Engineer: The target is the RNA polymerase sigma factor 70 region 4 type 2 domain-containing protein from Holdemanella.

Target sequence: MIMRIIVLAKLKTTNLIKEVVYINKANRLKEVRPNDALILIKSVGLRKKYEQVLIMRYVYDMSCTEIADALHMEAQTIRNRVCKARKMFDKYVSNL

Starting nanobody: EVQLVESGGGLVQAGGSLRLSCVASGITLGKRLNAWYRQPPGNERDWVATIFKDRTHYADSVKGRFTVSRDNAKNTLYLQMNSLEPEDTATYYCWDFSSEIWGQGTLVTVSS

Predicted complex (target, then binder):
Amino acid sequence: MIMRIIVLAKLKTTNLIKEVVYINKANRLKEVRPNDALILIKSVGLRKKYEQVLIMRYVYDMSCTEIADALHMEAQTIRNRVCKARKMFDKYVSNL
Amino acid sequence: EVQLVESGGGLVQAGGSLRLSCVASGITLGKRLNAWYRQPPGNERDWVATIFKDRTHYADSVKGRFTVSRDNAKNTLYLQMNSLEPEDTATYYCWDFSSEIWGQGTLVTVSS
């Protein structure tokens, strides 16, 4: 049962990655539905602090100032972290 | 100890309405980042709605039909679900960002 669930999740993730690869845009996460973005972000295996800000930004549709407020951090620190995390995601998708 | 307890799930016909409740203890919900997720049978947990302070955001599939709200006097998060569809059938989970605590879930079954 657990093996079958893992295989089905990997197949859905693989299909989503294939669709995202064909997006010719600088910010691919902006081009997918929030729940598809959630699947893709979790599939990369980023460290928690990077995964969290991508989920907040692209799944919850929070601005960087809202994220900074929720995390009790400076907005510029969050803008930098989101930028770094997005580049990690784009690199992962590009290197299928 | 932080706890989130969902309630209000049940069986409802398509087009019907339900209101889910999530009562918090051990934390004050106040203006925190809270979310509703749902897990359809045999599928992964999906995001449904988020509330942070006075701002709310919704998944496309529920926008216009579901409303998340919070009653600070009762320390309770709500999800009002209208115009329910069979595709809304899932176990619904309350989640608190800061504590990273999930509730046990409440099952919603929407029949055609």

Analyst: Every structure and binding effect here is computed rather than measured.

Engineer: The first trial makes R55K, H57K and F97S in the binder. R55 forms a salt bridge with target E66, H57 rests against target Y60 and D61, and F97 against target Q52, M56 and L71. Are these mutations likely to hurt the interaction?

Analyst: Yes, predicted binding is far worse, so the starting nanobody remains the working design. The variant has no reliable pose from which to read contacts. Serine may leave a hydrophobic patch uncovered, but either lysine could also be responsible.

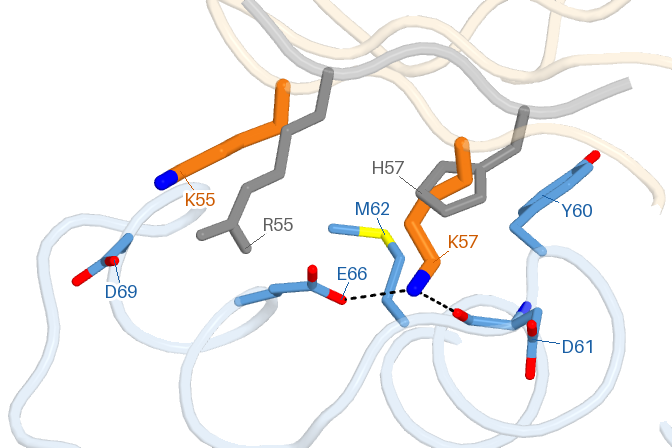
H57K and R55K near target Y60, D61 and E66, with old side chains gray, new ones orange and target residues blue. Dashes in these pictures mark polar contacts in a single prediction; the discussion ignores those that don't recur across predictions.

Engineer: Binder L33 touches target Y60 and M62. Is L33I with H57K an improvement over the working design?

Analyst: No, it is a large predicted step backward, with no dependable placement. Isoleucine branches closer to the backbone and may fit poorly, though H57K is common to both trials.

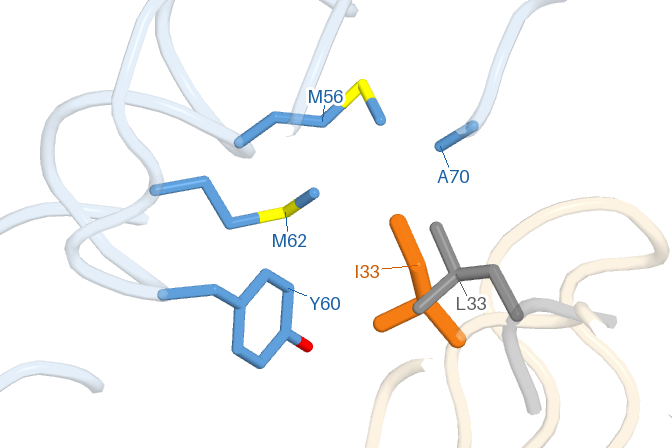
L33I beside target M56, Y60 and M62.

Engineer: Next come L33A, A59N and W95V. Binder L33 and W95 both lean on target Y60, while A59 only grazes target N35. Should I worry about binding?

Analyst: Yes, it is predicted to worsen sharply. The new contacts are uncertain, but shrinking two side chains plausibly strips away packing around the target's Y60 ring.

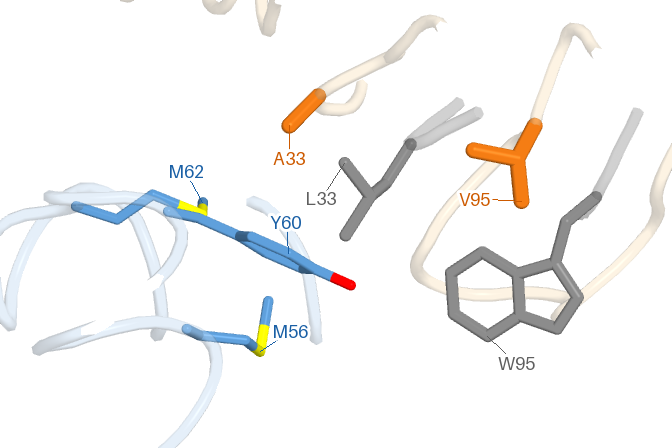
L33A and W95V around target M56, Y60 and M62.

Engineer: Binder F52 lies against target M62, D69 and A70. Following F52L and R55N, how does the binder compare with the working design?

Analyst: It is expected to bind far worse, and its pose is unresolved. Leucine offers less surface than phenylalanine, and neutral asparagine cannot keep the salt bridge to target E66. Either could matter.

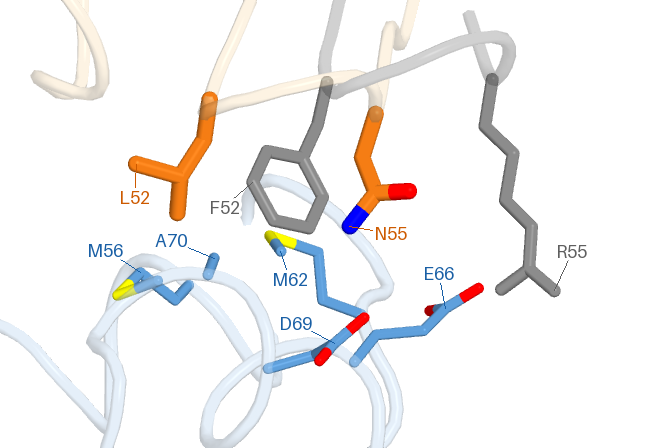
F52L and R55N near target M62, E66, D69 and A70.

Engineer: Binder E100 makes a salt bridge with target K48. Good or bad for binding: F52L with E100L?

Analyst: Very bad, in the prediction, with no trustworthy pose. Binder R55 is intact this time, so suspicion grows around the missing ring, although another charge pair is also removed.

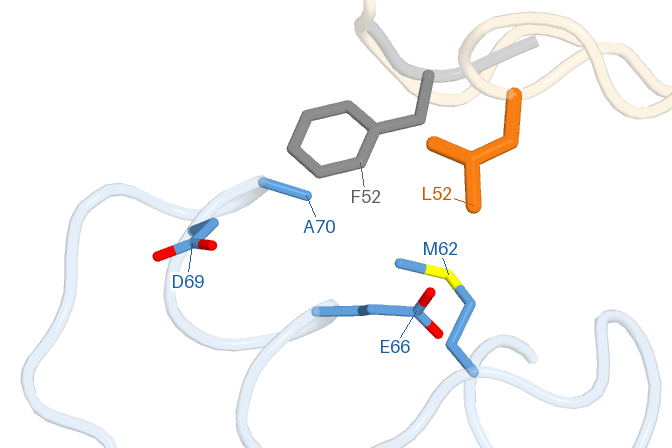
F52L facing target M62, E66, D69 and A70.

Engineer: Binder T50, like L33, sits against target Y60. Up, down or flat: how do L33H, T50V and F52L affect binding?

Analyst: Far down, as modelled, and the contacts are unclear. Besides losing the ring at 52, the binder trades leucine for a more polar histidine, which may suit target Y60 and M62 poorly.

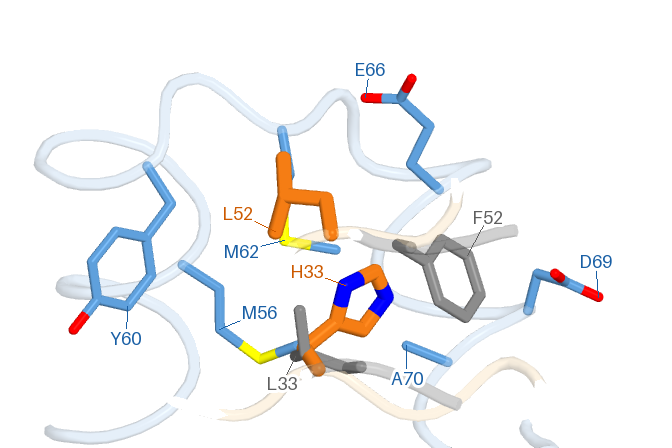
F52L and L33H near target Y60, M62 and A70.

Engineer: Would T50K, F97I and E100T hurt the interaction? The original residues meet target Y60, the M56 patch and K48, respectively.

Analyst: Yes, the predicted harm is large, and no convincing pose emerges. A long, charged lysine may be hard to accommodate against target Y60, but its effect cannot be separated from the others.

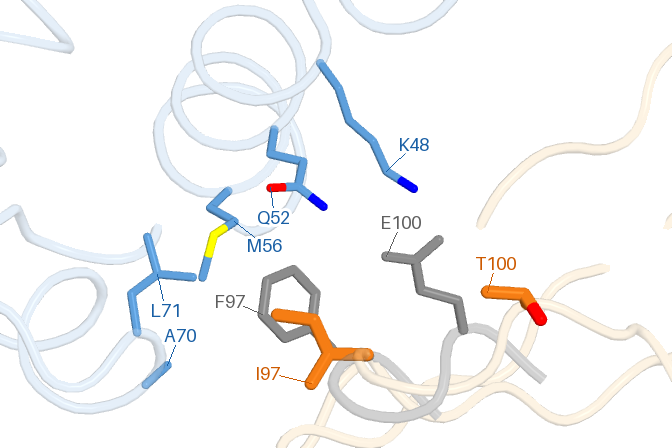
F97I and E100T overlaid on the working design's pose, near target K48, Q52 and M56.

Engineer: F52L, W95F and F97L shrink the aromatics touching target M62, Y60 and M56, respectively. Is that an improvement?

Analyst: No, computed binding falls a long way, leaving the placement in doubt. All three stay hydrophobic, which suggests that size and shape matter too.

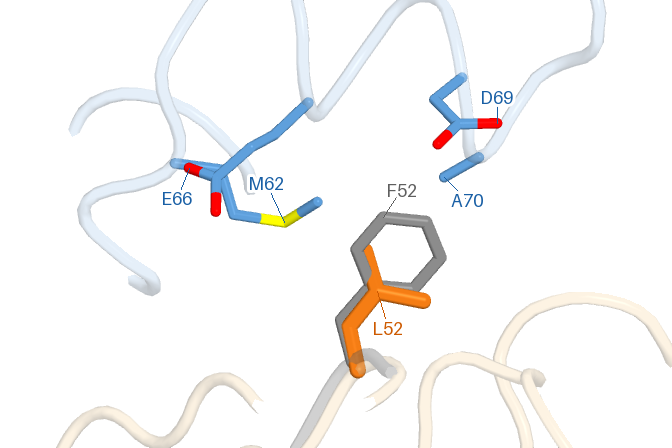
F52L superimposed on the working design's pose, beside target M62, D69 and A70.

Engineer: I'm worried F52N and F97W might wreck binding, since they replace the rings against target M62 and M56. Should I be?

Analyst: Yes, it is predicted to be much weaker. Without a settled pose, I can only infer that asparagine covers too little surface or that tryptophan crowds its patch.

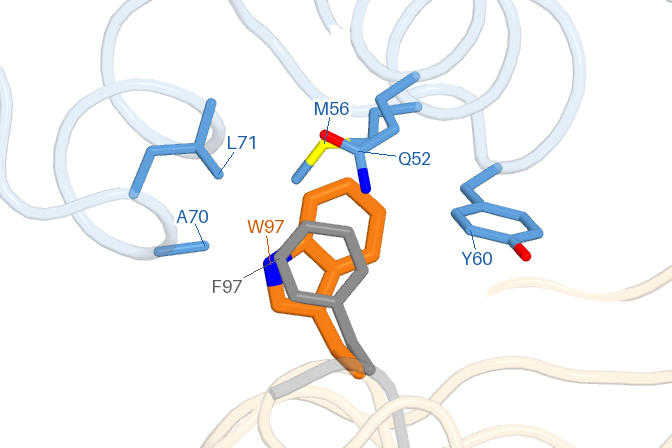
F97W laid onto the working design's pose, near target Q52, M56 and L71.

Engineer: T50V, F52K and R55H alter residues touching target Y60, D69 and E66, respectively. How does this variant compare?

Analyst: It is modelled as much worse, with no clear docking position. Lysine near acidic target residues sounds attractive, but it sacrifices ring packing, and mostly neutral histidine is probably a poor partner for E66.

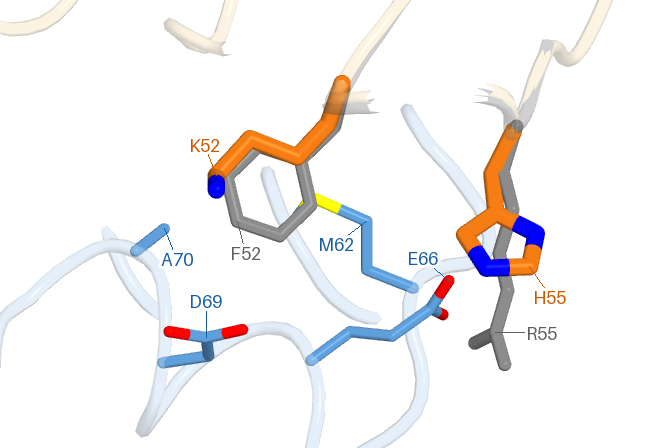
F52K and R55H overlaid on the working design's pose, by target M62, E66 and D69.

Engineer: Good or bad: T50W and R55K, at the contacts with target Y60 and E66?

Analyst: Bad, by a wide predicted margin. The pose is unreliable, but lysine preserves the charge, so the likelier cause is bulky tryptophan in a space that held threonine.

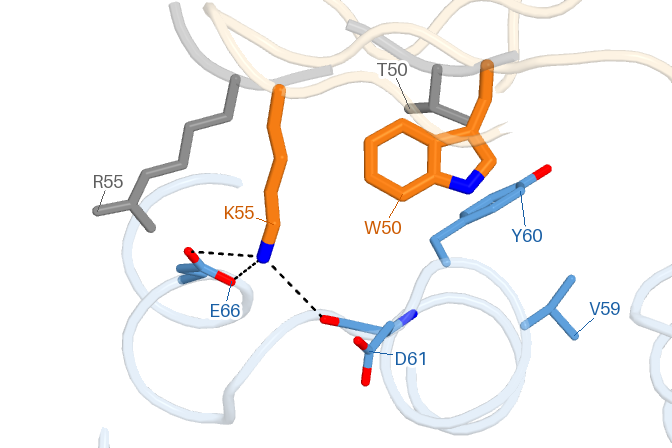
T50W and R55K near target V59, Y60, D61 and E66.

Engineer: R55K and H57K return, at the contacts with target E66 and D61, now with F97W at the target's M56 patch. Up, down or flat?

Analyst: Steeply down in predicted binding, with no credible contacts. Every variant containing H57K has fared badly, though that mutation never appears alone.

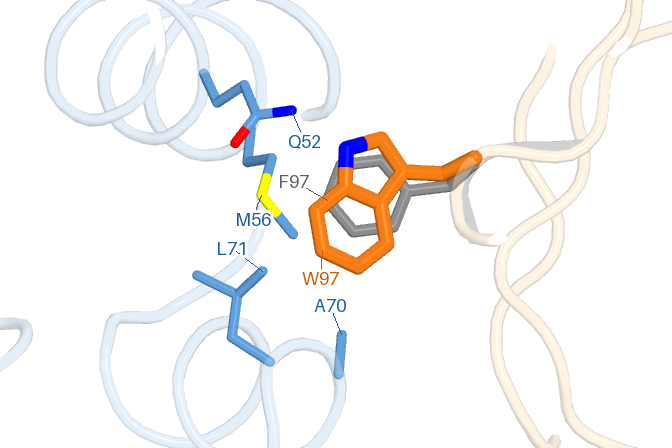
F97W superimposed on the working design's pose, beside target Q52, M56, A70 and L71.

Engineer: Are F52L and H57V likely to hurt? The old rings touch target M62 and Y60, among others.

Analyst: Yes, a large loss is expected, and the pose is again undetermined. Valine cannot offer target D61 a polar partner, and F52L keeps turning up in poor variants, so both are suspects.

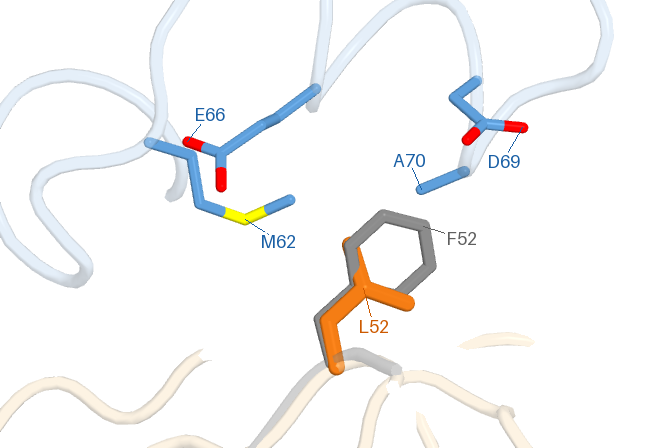
F52L laid onto the working design's pose, facing target M62, E66, D69 and A70.

Engineer: Binder G30 has no consistent target contact, while L33 and F52 share target M62. Is the G30S, L33P, F52W variant an improvement?

Analyst: No, it is a major predicted setback with no firm placement. Proline may distort the binder's CDR1 loop, and tryptophan may be too large at 52.

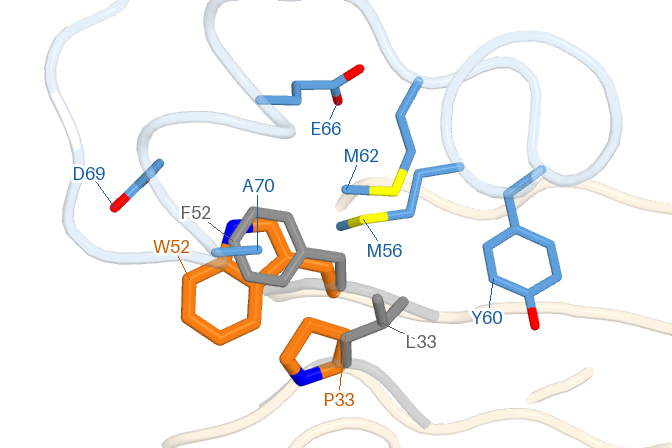
F52W and L33P overlaid on the working design's pose, near target Y60, M62 and A70.

Engineer: Now R55K comes with H57R. Binder R55 pairs with target E66, and H57 touches target Y60 and D61. Should I worry about binding?

Analyst: No, it is predicted to improve, and both mutations enter the working design. Binder K55 keeps the salt bridge to target E66, though it loses arginine's packing there. Binder R57 forms salt bridges with target D61 and E66 and hydrogen-bonds to the D61 backbone.

Arginine's long reach and broad, charged tip probably suit this acidic patch. The mutations arrive together, so neither earns sole credit, but R55K is evidently tolerable here, which points toward its companions in the earlier losses.

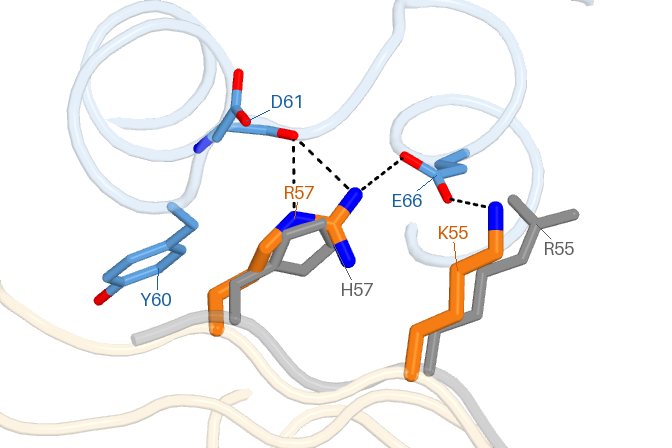
H57R and R55K beside target Y60, D61 and E66.

Engineer: In this working design, F52 touches target M62, E66, D69 and A70, F97 touches target Q52, M56 and L71, and E100 pairs with target K48. Following F52Y, F97D and E100Q, how does binding compare?

Analyst: It is predicted to be better, and all three are carried forward. Binder Y52 still rests on target M62 and A70, and adds hydrogen bonds to D69 and the A70 backbone. Binder D97 hydrogen-bonds to target Q52, which Q100 only brushes, having given up the K48 bridge. Elsewhere, binder L33 gains contact with target M56, R57 loses its bridge to target E66, and W95 no longer packs against target Y60.

Tyrosine plausibly helps by keeping the ring while adding a hydroxyl, though its share is not isolated. In this combination, the binder can do without a hydrophobic residue at 97.

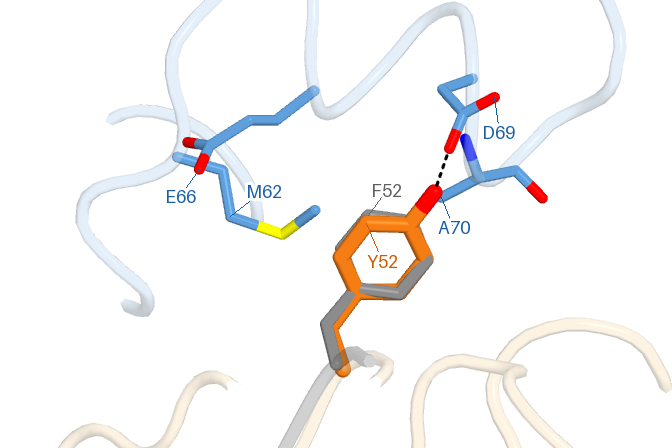
F52Y among target M62, E66, D69 and A70.

Engineer: Binder L33 now touches target M56, Y60 and M62, while Y52 hydrogen-bonds to target D69 and A70, and D97 to target Q52. Good or bad: L33V, Y52F and D97L?

Analyst: Bad, as predicted binding weakens, so the working design stands. Binder V33 keeps target Y60 and M62 but misses M56. F52 lies against target M62, E66, D69 and A70, and L97 against target M56, both without the hydrogen bonds. Binder Y37 also loses its packing against target Y60. The new nonpolar contacts apparently fail to make up for these losses.

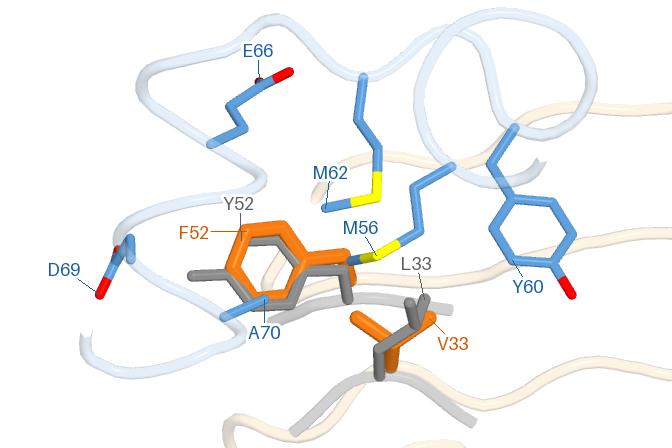
Y52F and L33V near target M56, Y60, M62, D69 and A70.

Engineer: Which design is best overall?

Analyst: The one carrying F52Y, R55K, H57R, F97D and E100Q. It is predicted to bind far better than the start, with a confidently modelled interface.

Final sequence: EVQLVESGGGLVQAGGSLRLSCVASGITLGKRLNAWYRQPPGNERDWVATIYKDKTRYADSVKGRFTVSRDNAKNTLYLQMNSLEPEDTATYYCWDDSSQIWGQGTLVTVSS

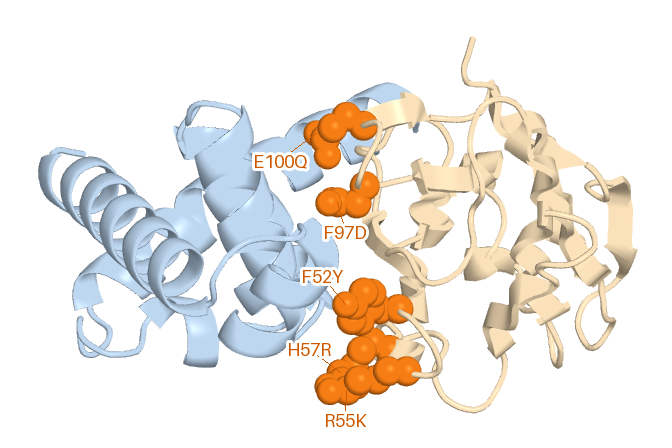
The final complex, with the target pale blue, the binder pale orange and side chains that differ from the start as orange spheres.

Engineer: What does this target want from a binder?

Analyst: The predictions favor close packing around target Y60, supplied by binder L33, Y37, W47 and T50. Y37 also hydrogen-bonds to that tyrosine, and W47 reaches target P34, N35 and V59. They favor positive charges in CDR2, with binder K53, K55 and R57 facing target D69, E66 and D61, respectively. At binder position 52 they favor a ring that can hydrogen-bond, and at 97 a short polar partner for target Q52 works alongside it.

The changes to avoid in the binder appear to be losing the ring at 52, replacing leucine at 33, adding bulk or charge at 50, removing the charge at 55, and putting lysine or valine at 57. Each of these occurs only alongside other mutations, so those cautions remain inferences.